Minibinder design against a Mycoplasmopsis Mutator family transposase

The target is a Mutator family transposase from Mycoplasmopsis, possibly a single domain of it. The site spans helices, strands and adjoining loops.

Target sequence: MYGVDVDASFVSRVTDKIMLQIVEWQNRPLDKTYAMVFIDGIRFKVKQENKLVEKSVYIVMGYSLDGYKDVLGFWIGESESAKYWIQVLNDLKLKGIQKIYLMASDNLIGISKAIKAVFPKTQIQKCIVHQIRISTKQVNYKDLKEFTQDMKIFINLIT

Starting binder, 81 residues: GRERRRRQIKNQVLSFLFLLVIAFEIYRQIVKNSDDDDGDDDEPVGNFREVFDKVLRFPAEFLRDIKSSEFKEALEEIVED

All structures and outcomes here are computed, with each change's effect inferred from a predicted interface rather than measured. Each candidate is made from, and compared with, the parent, the best design so far. Residues belong to the binder unless labelled as the target's.

The first candidate has tryptophan in place of Phe18 and asparagine in place of Glu77. The starting binder has no reliable pose, so their original contacts are unknown. Under these changes, predicted affinity moves downward. The candidate's pose is also uncertain, leaving the cause open.

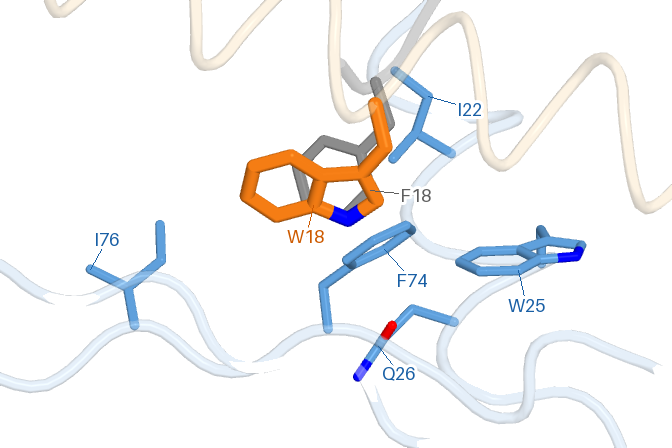
Tryptophan at 18 with target Ile22, Trp25 and Phe74; old side chains are gray, new ones orange and target residues blue. Only one of the repeated predictions is pictured each time, with dashes for its possible hydrogen bonds; some don't hold up in repeat predictions, and the text doesn't count them.

Next come isoleucines in place of Leu19 and Ala60, and asparagine in place of Phe62, none with known contacts. With these in place, modelled binding is about the same as the parent's. Placement remains too doubtful to interpret.

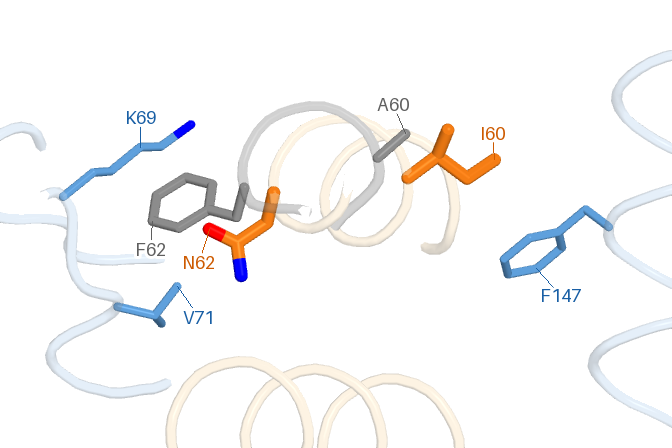
Asparagine at 62 and isoleucine at 60 with target Lys69, Val71 and Phe147, the old binder overlaid on the new pose.

Leucines go in place of Asn11 and Phe58, whose partners are likewise unknown. Against the parent, the pair likely ties on predicted binding and is not kept. A pose does emerge: Leu11 meets target Trp25 and Arg28, and Leu58 meets target Asp40, Ile42 and Ile59.

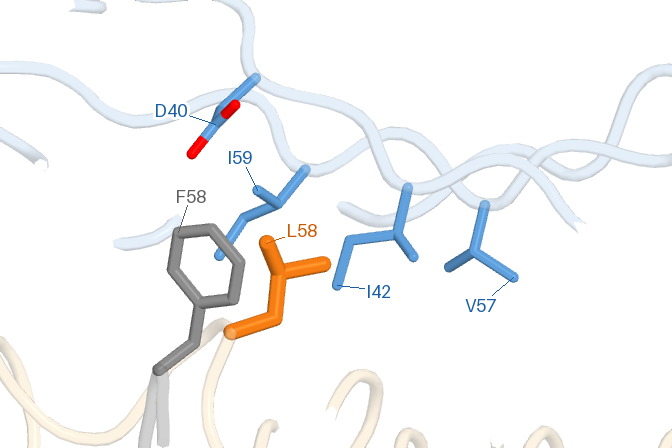
Leucine at 58 with target Asp40, Ile42 and Ile59, the old binder overlaid on the new pose.

Another candidate has arginine in place of Ile26 and valine in place of Tyr27, both in the still unplaced first helix. Computed affinity falls. No dependable pose appears to explain why.

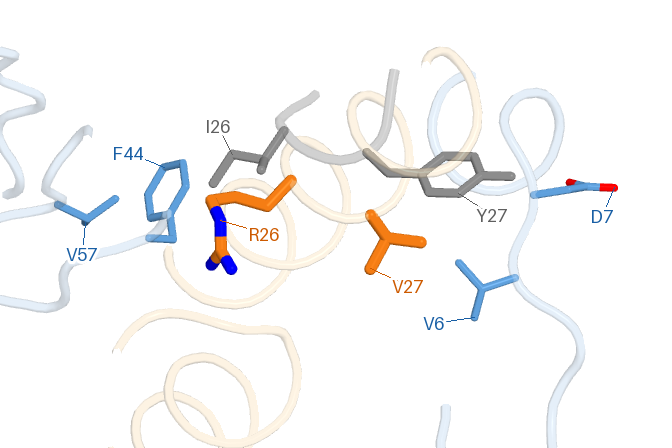
Arginine at 26 and valine at 27 with target Val6, Asp7, Phe44 and Val57.

Glutamines go in place of Arg4 and Asn47, and valine in place of Ile78, again with no known contacts. Predicted binding is about level, so the parent stays. Gln4 rests on target Tyr68, while the other two find no lasting partner.

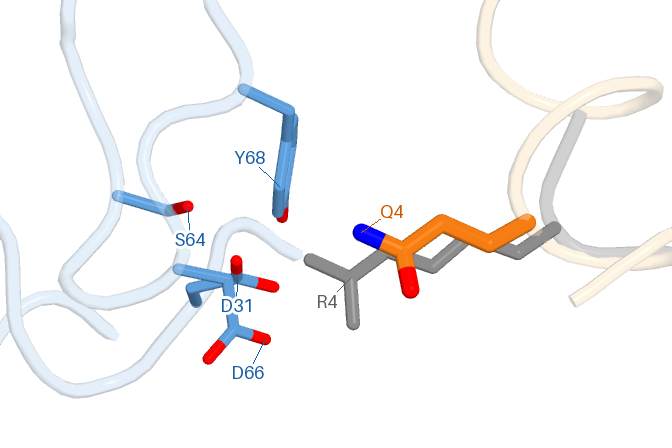
Glutamine at 4 with target Asp31, Ser64 and Tyr68.

Glutamates go in place of Gln29 and Arg64, neither yet reliably placed. Against the parent, this candidate likely wins on predicted binding and becomes the new parent. Glu29 forms a salt bridge with target Lys55, and Glu64 grazes target Lys137. Acidic side chains may suit these lysines, though neither change is tested alone.

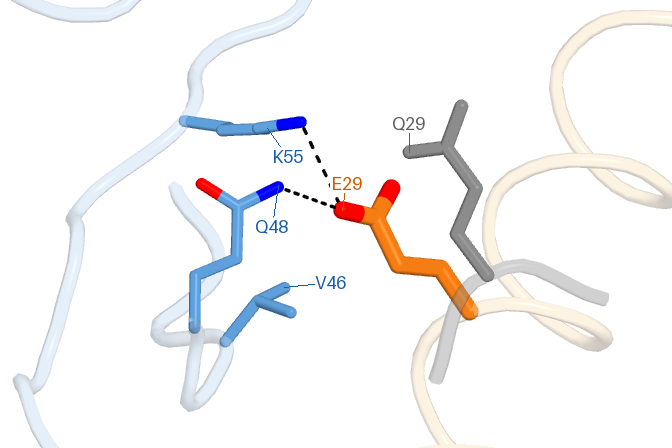
Glutamate at 29 with target Val46, Gln48 and Lys55.

Alanines go in place of Ser15 and Leu17, and lysine in place of Phe71. Ser15 lies against target Trp25, Val71 and Phe74, Leu17 touches target Ile18, and Phe71 has no regular partner. Under these changes, expected affinity drops. The pose becomes uncertain, perhaps because two large hydrophobic side chains are gone.

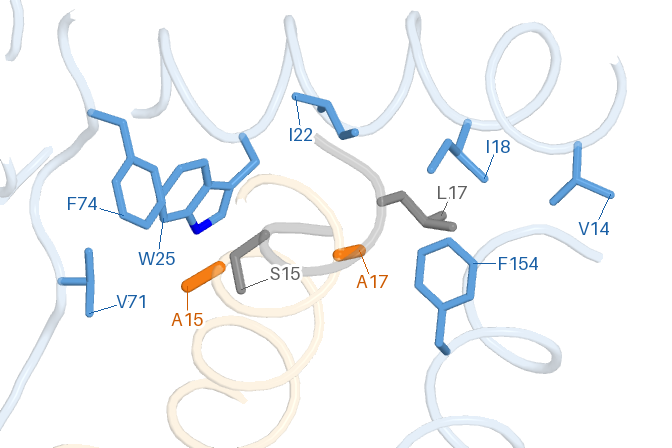
Alanines at 15 and 17 with target Ile18, Trp25, Val71 and Phe74.

Tryptophan in place of Phe18 returns, with asparagine in place of Arg49 and tyrosine in place of Phe58. Phe18 sits against target Ile22, Trp25, Gln26 and Phe74, and Phe58 against target Asp40, Gly41, Ile42 and Ile59; Arg49 has no consistent contact. Modelled binding is weaker than the parent's. No reliable pose survives, and the enlarged aromatics may crowd their patches.

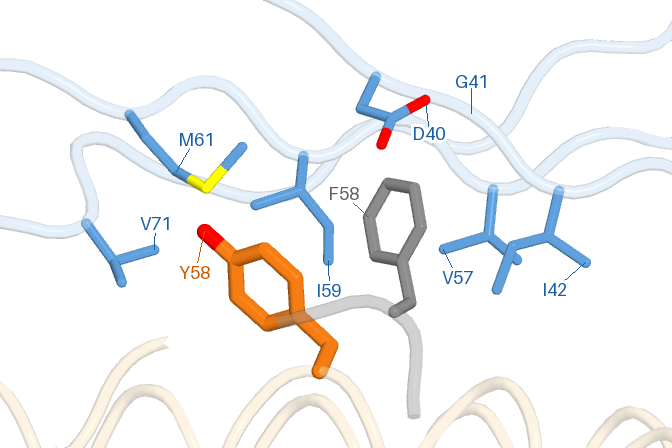
Tyrosine at 58 with target Asp40, Ile42 and Ile59, the variant overlaid on the earlier pose.

Alanine in place of Ser15, which meets target Trp25, Val71 and Phe74, now comes with lysine in place of Leu56 and glutamate in place of Arg57, both without regular target contacts. The trio likely wins on predicted binding and is carried forward. In a different pose, Ala15 touches target Trp25 and Val71, while Lys56 and Glu57 remain unengaged. A methyl group plausibly suits this nonpolar patch, so the earlier loss with Ala15 may stem from its companion changes.

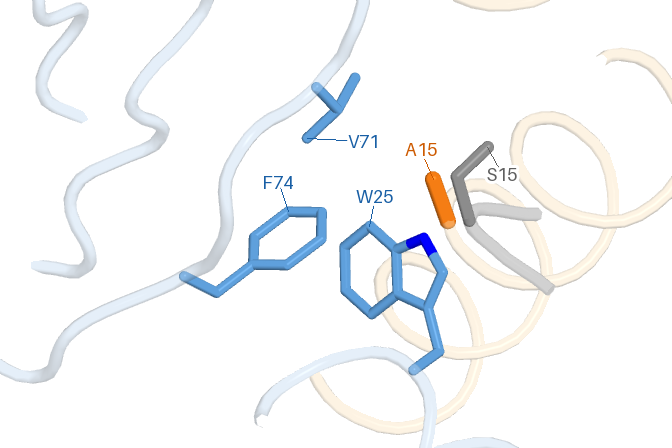
Alanine at 15 with target Trp25, Val71 and Phe74, the old binder overlaid on the new pose.

Glutamate goes in place of Gln8, which rests on target Tyr68, and valine in place of Leu17, which brushes target Ile18 and Ile22. Predicted affinity moves downward. Glu8 keeps its partner and Val17 meets target Phe154, but the pose shifts and contacts with target Arg43 and Lys45 disappear. Both candidates that shorten Leu17 lose, hinting that its length matters.

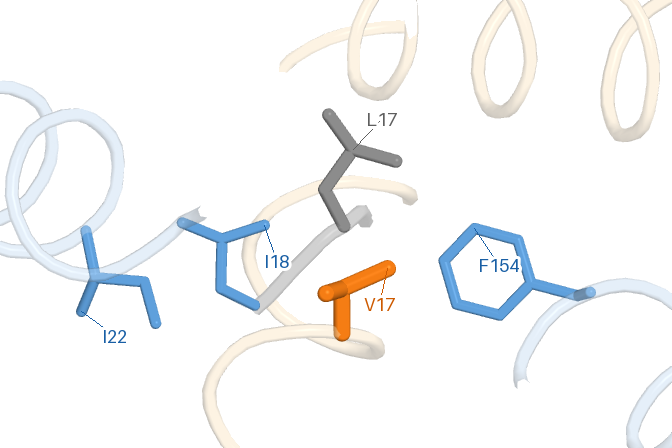
Valine at 17 with target Ile18, Ile22 and Phe154.

Isoleucines go in place of Phe18 and Phe24, and glutamate in place of Phe52. Phe18 occupies the patch around target Trp25, Phe24 touches target Met151 and Ile155, and Phe52 touches target Phe147. With these changes, computed binding is far weaker. The binder can no longer be placed reliably, probably reflecting the combined loss of aromatic packing.

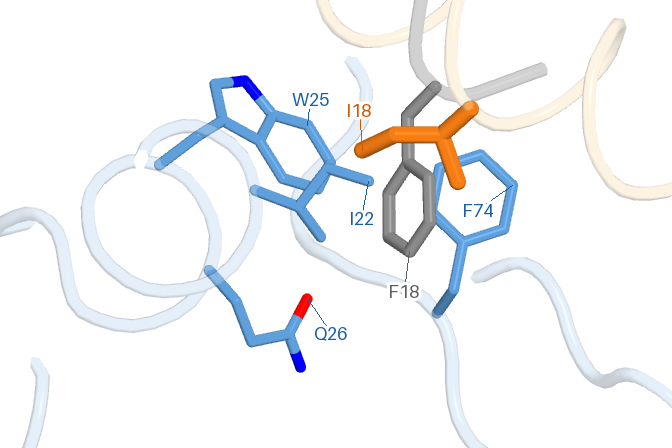
Isoleucine at 18 with target Ile22, Trp25, Gln26 and Phe74.

The next candidate has proline in place of Phe24, lysine in place of Arg28 and glycine in place of Asp35. Only Phe24 regularly touches the target, at its Met151 and Ile155. This set likely loses on predicted binding, by a wide margin. The pose is again uncertain; besides removing a ring, the changes put proline and glycine into the first helix, which may destabilize it.

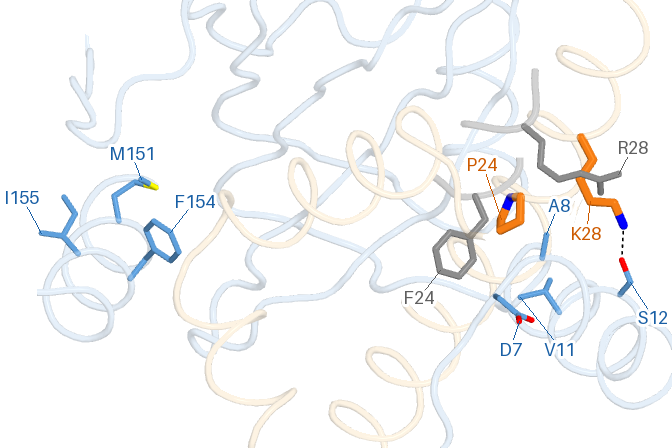
Proline at 24 and lysine at 28 with target Met151, Phe154 and Ile155.

Methionine goes in place of Gln12, which skims target Lys69, and asparagine in place of Asp81, which skims target Lys17 and Gln21. Modelled affinity moves upward, and both are kept. Met12 packs against target Lys69 and Asp70, while Asn81 only brushes target Gln21. The pose shifts, and Glu61 gains a salt bridge with target Arg133. That bridge and the closer packing may both help.

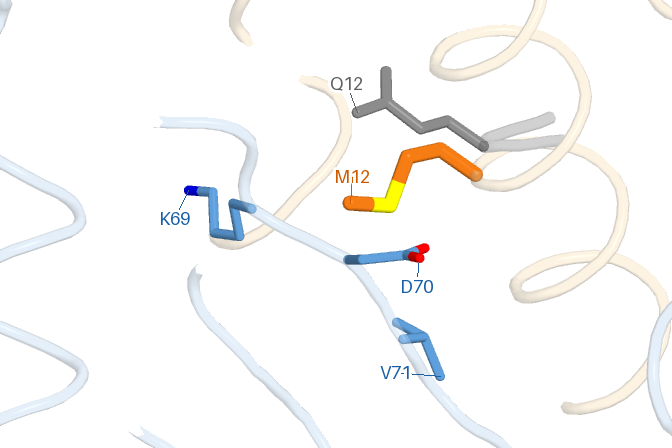
Methionine at 12 with target Lys69, Asp70 and Val71.

Tyrosine goes in place of Arg28, which lacks a regular partner, and leucine in place of Ile78, which rests on target Gln21. Expected binding is weaker than the parent's. Tyr28 finds no partner, Leu78 only grazes target Gln21, and Glu29 leaves target Val46. These losses may outweigh new contacts with target Ser64 and Phe74.

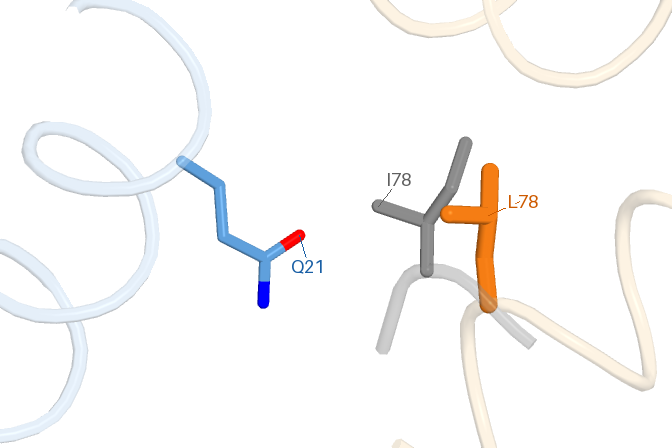
Leucine at 78 with target Gln21, the old binder overlaid on the new pose.

Valine goes in place of Ile26, which touches target Phe44, and glutamate in place of Lys54. That lysine forms a salt bridge with target Asp40 and lies against target Ile42 and Ile59, near the like-charged target Arg133. The pair likely loses heavily on predicted binding. Val26 still reaches target Phe44, but Glu54 keeps only target Ile42, and the shifted pose gives up target Arg43 and Lys45. Reversing the charge beside target Asp40 is a plausible cause, though not isolated.

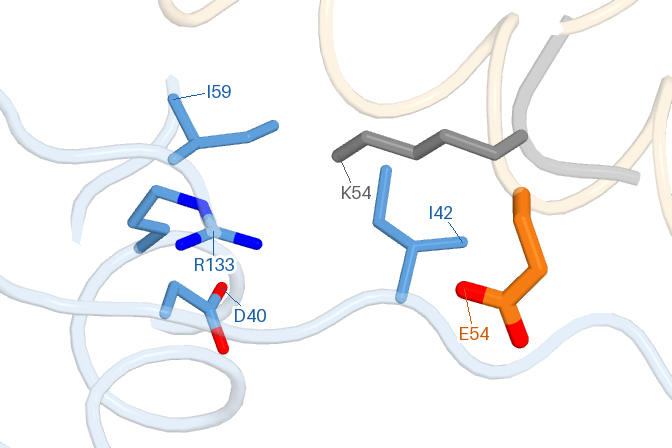
Glutamate at 54 with target Asp40, Ile42, Ile59 and Arg133.

Glutamate goes in place of Asn47, whose backbone hydrogen-bonds to that of target Lys45, and isoleucine in place of Pro59, which has no regular partner. Computed affinity rises, making this the parent. Glu47 hydrogen-bonds to the backbone of target Lys45, and the binder's Ile59 stays unengaged. As the pose shifts, Asn33 gains target Val46 and Phe58 gains target Asp40 and Ile42, while Glu50 and Val51 lose contacts. An acid near a lysine may help, as may removing proline from the second helix.

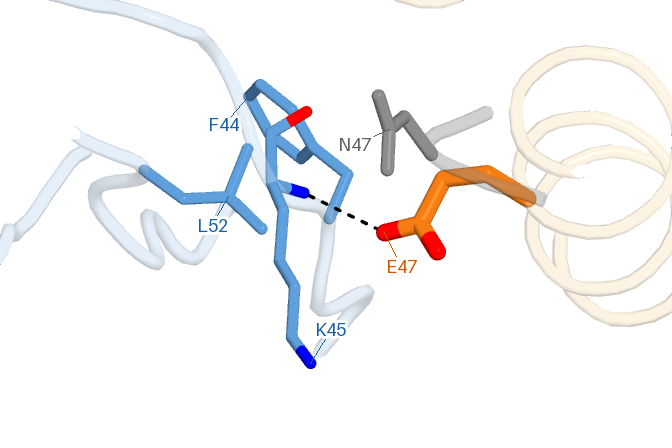
Glutamate at 47 with target Phe44, Lys45 and Leu52.

Histidine goes in place of Ile26, still against target Phe44, and serine in place of Glu64, now salt-bridged to target Lys69. With these in place, predicted binding is far weaker. His26 keeps its partner and adds a hydrogen bond to the backbone of target Lys45, but Ser64 loses the bridge, and Gln8, Ile22 and Asn33 also lose contacts. The missing charge pair may matter, as may losing isoleucine at 26.

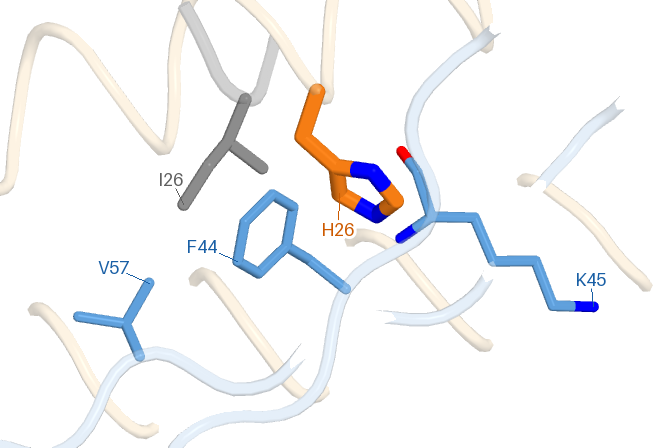
Histidine at 26 with target Phe44, Lys45 and Val57.

The best design overall is the parent that gained Glu47 and Ile59, which also carries Met12, Ala15, Glu29, Lys56, Glu57, Glu64 and Asn81. Its predicted binding is far stronger than the start's, with a confidently modelled interface.

Final sequence: GRERRRRQIKNMVLAFLFLLVIAFEIYREIVKNSDDDDGDDDEPVGEFREVFDKVKEFIAEFLEDIKSSEFKEALEEIVEN

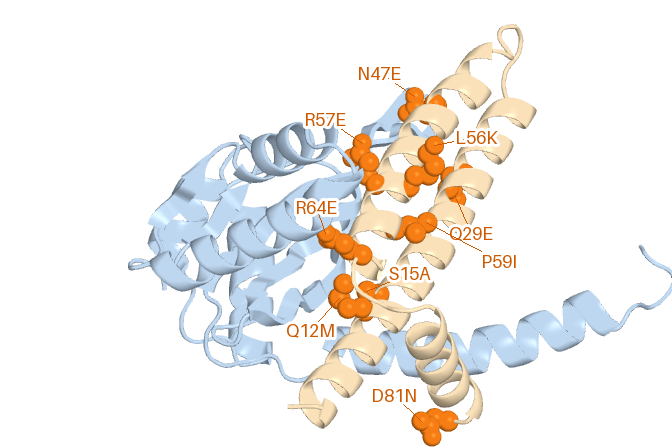
The final complex, target pale blue and binder pale orange, with side chains that differ from the start as orange spheres.

The predictions favor a nonpolar face on the first helix: methionine at 12 against target Lys69, Asp70 and Val71, alanine at 15 and phenylalanine at 18 against target Trp25, and isoleucine at 26 on target Phe44. The second helix supplies Phe58 and Phe62 over target Ile42, Ile59 and Met61. Around this core, they favor positive side chains at 4 and 54 for target Asp31 and Asp40, and glutamates at 47, 61 and 64 for target Lys45, Arg133 and Lys69.

Although changes are only tested in groups, the predictions argue against resizing Phe18, shortening Leu17, replacing Phe24 or Ile26, putting helix breakers in the first helix, and giving up the salt bridges at 54 and 64.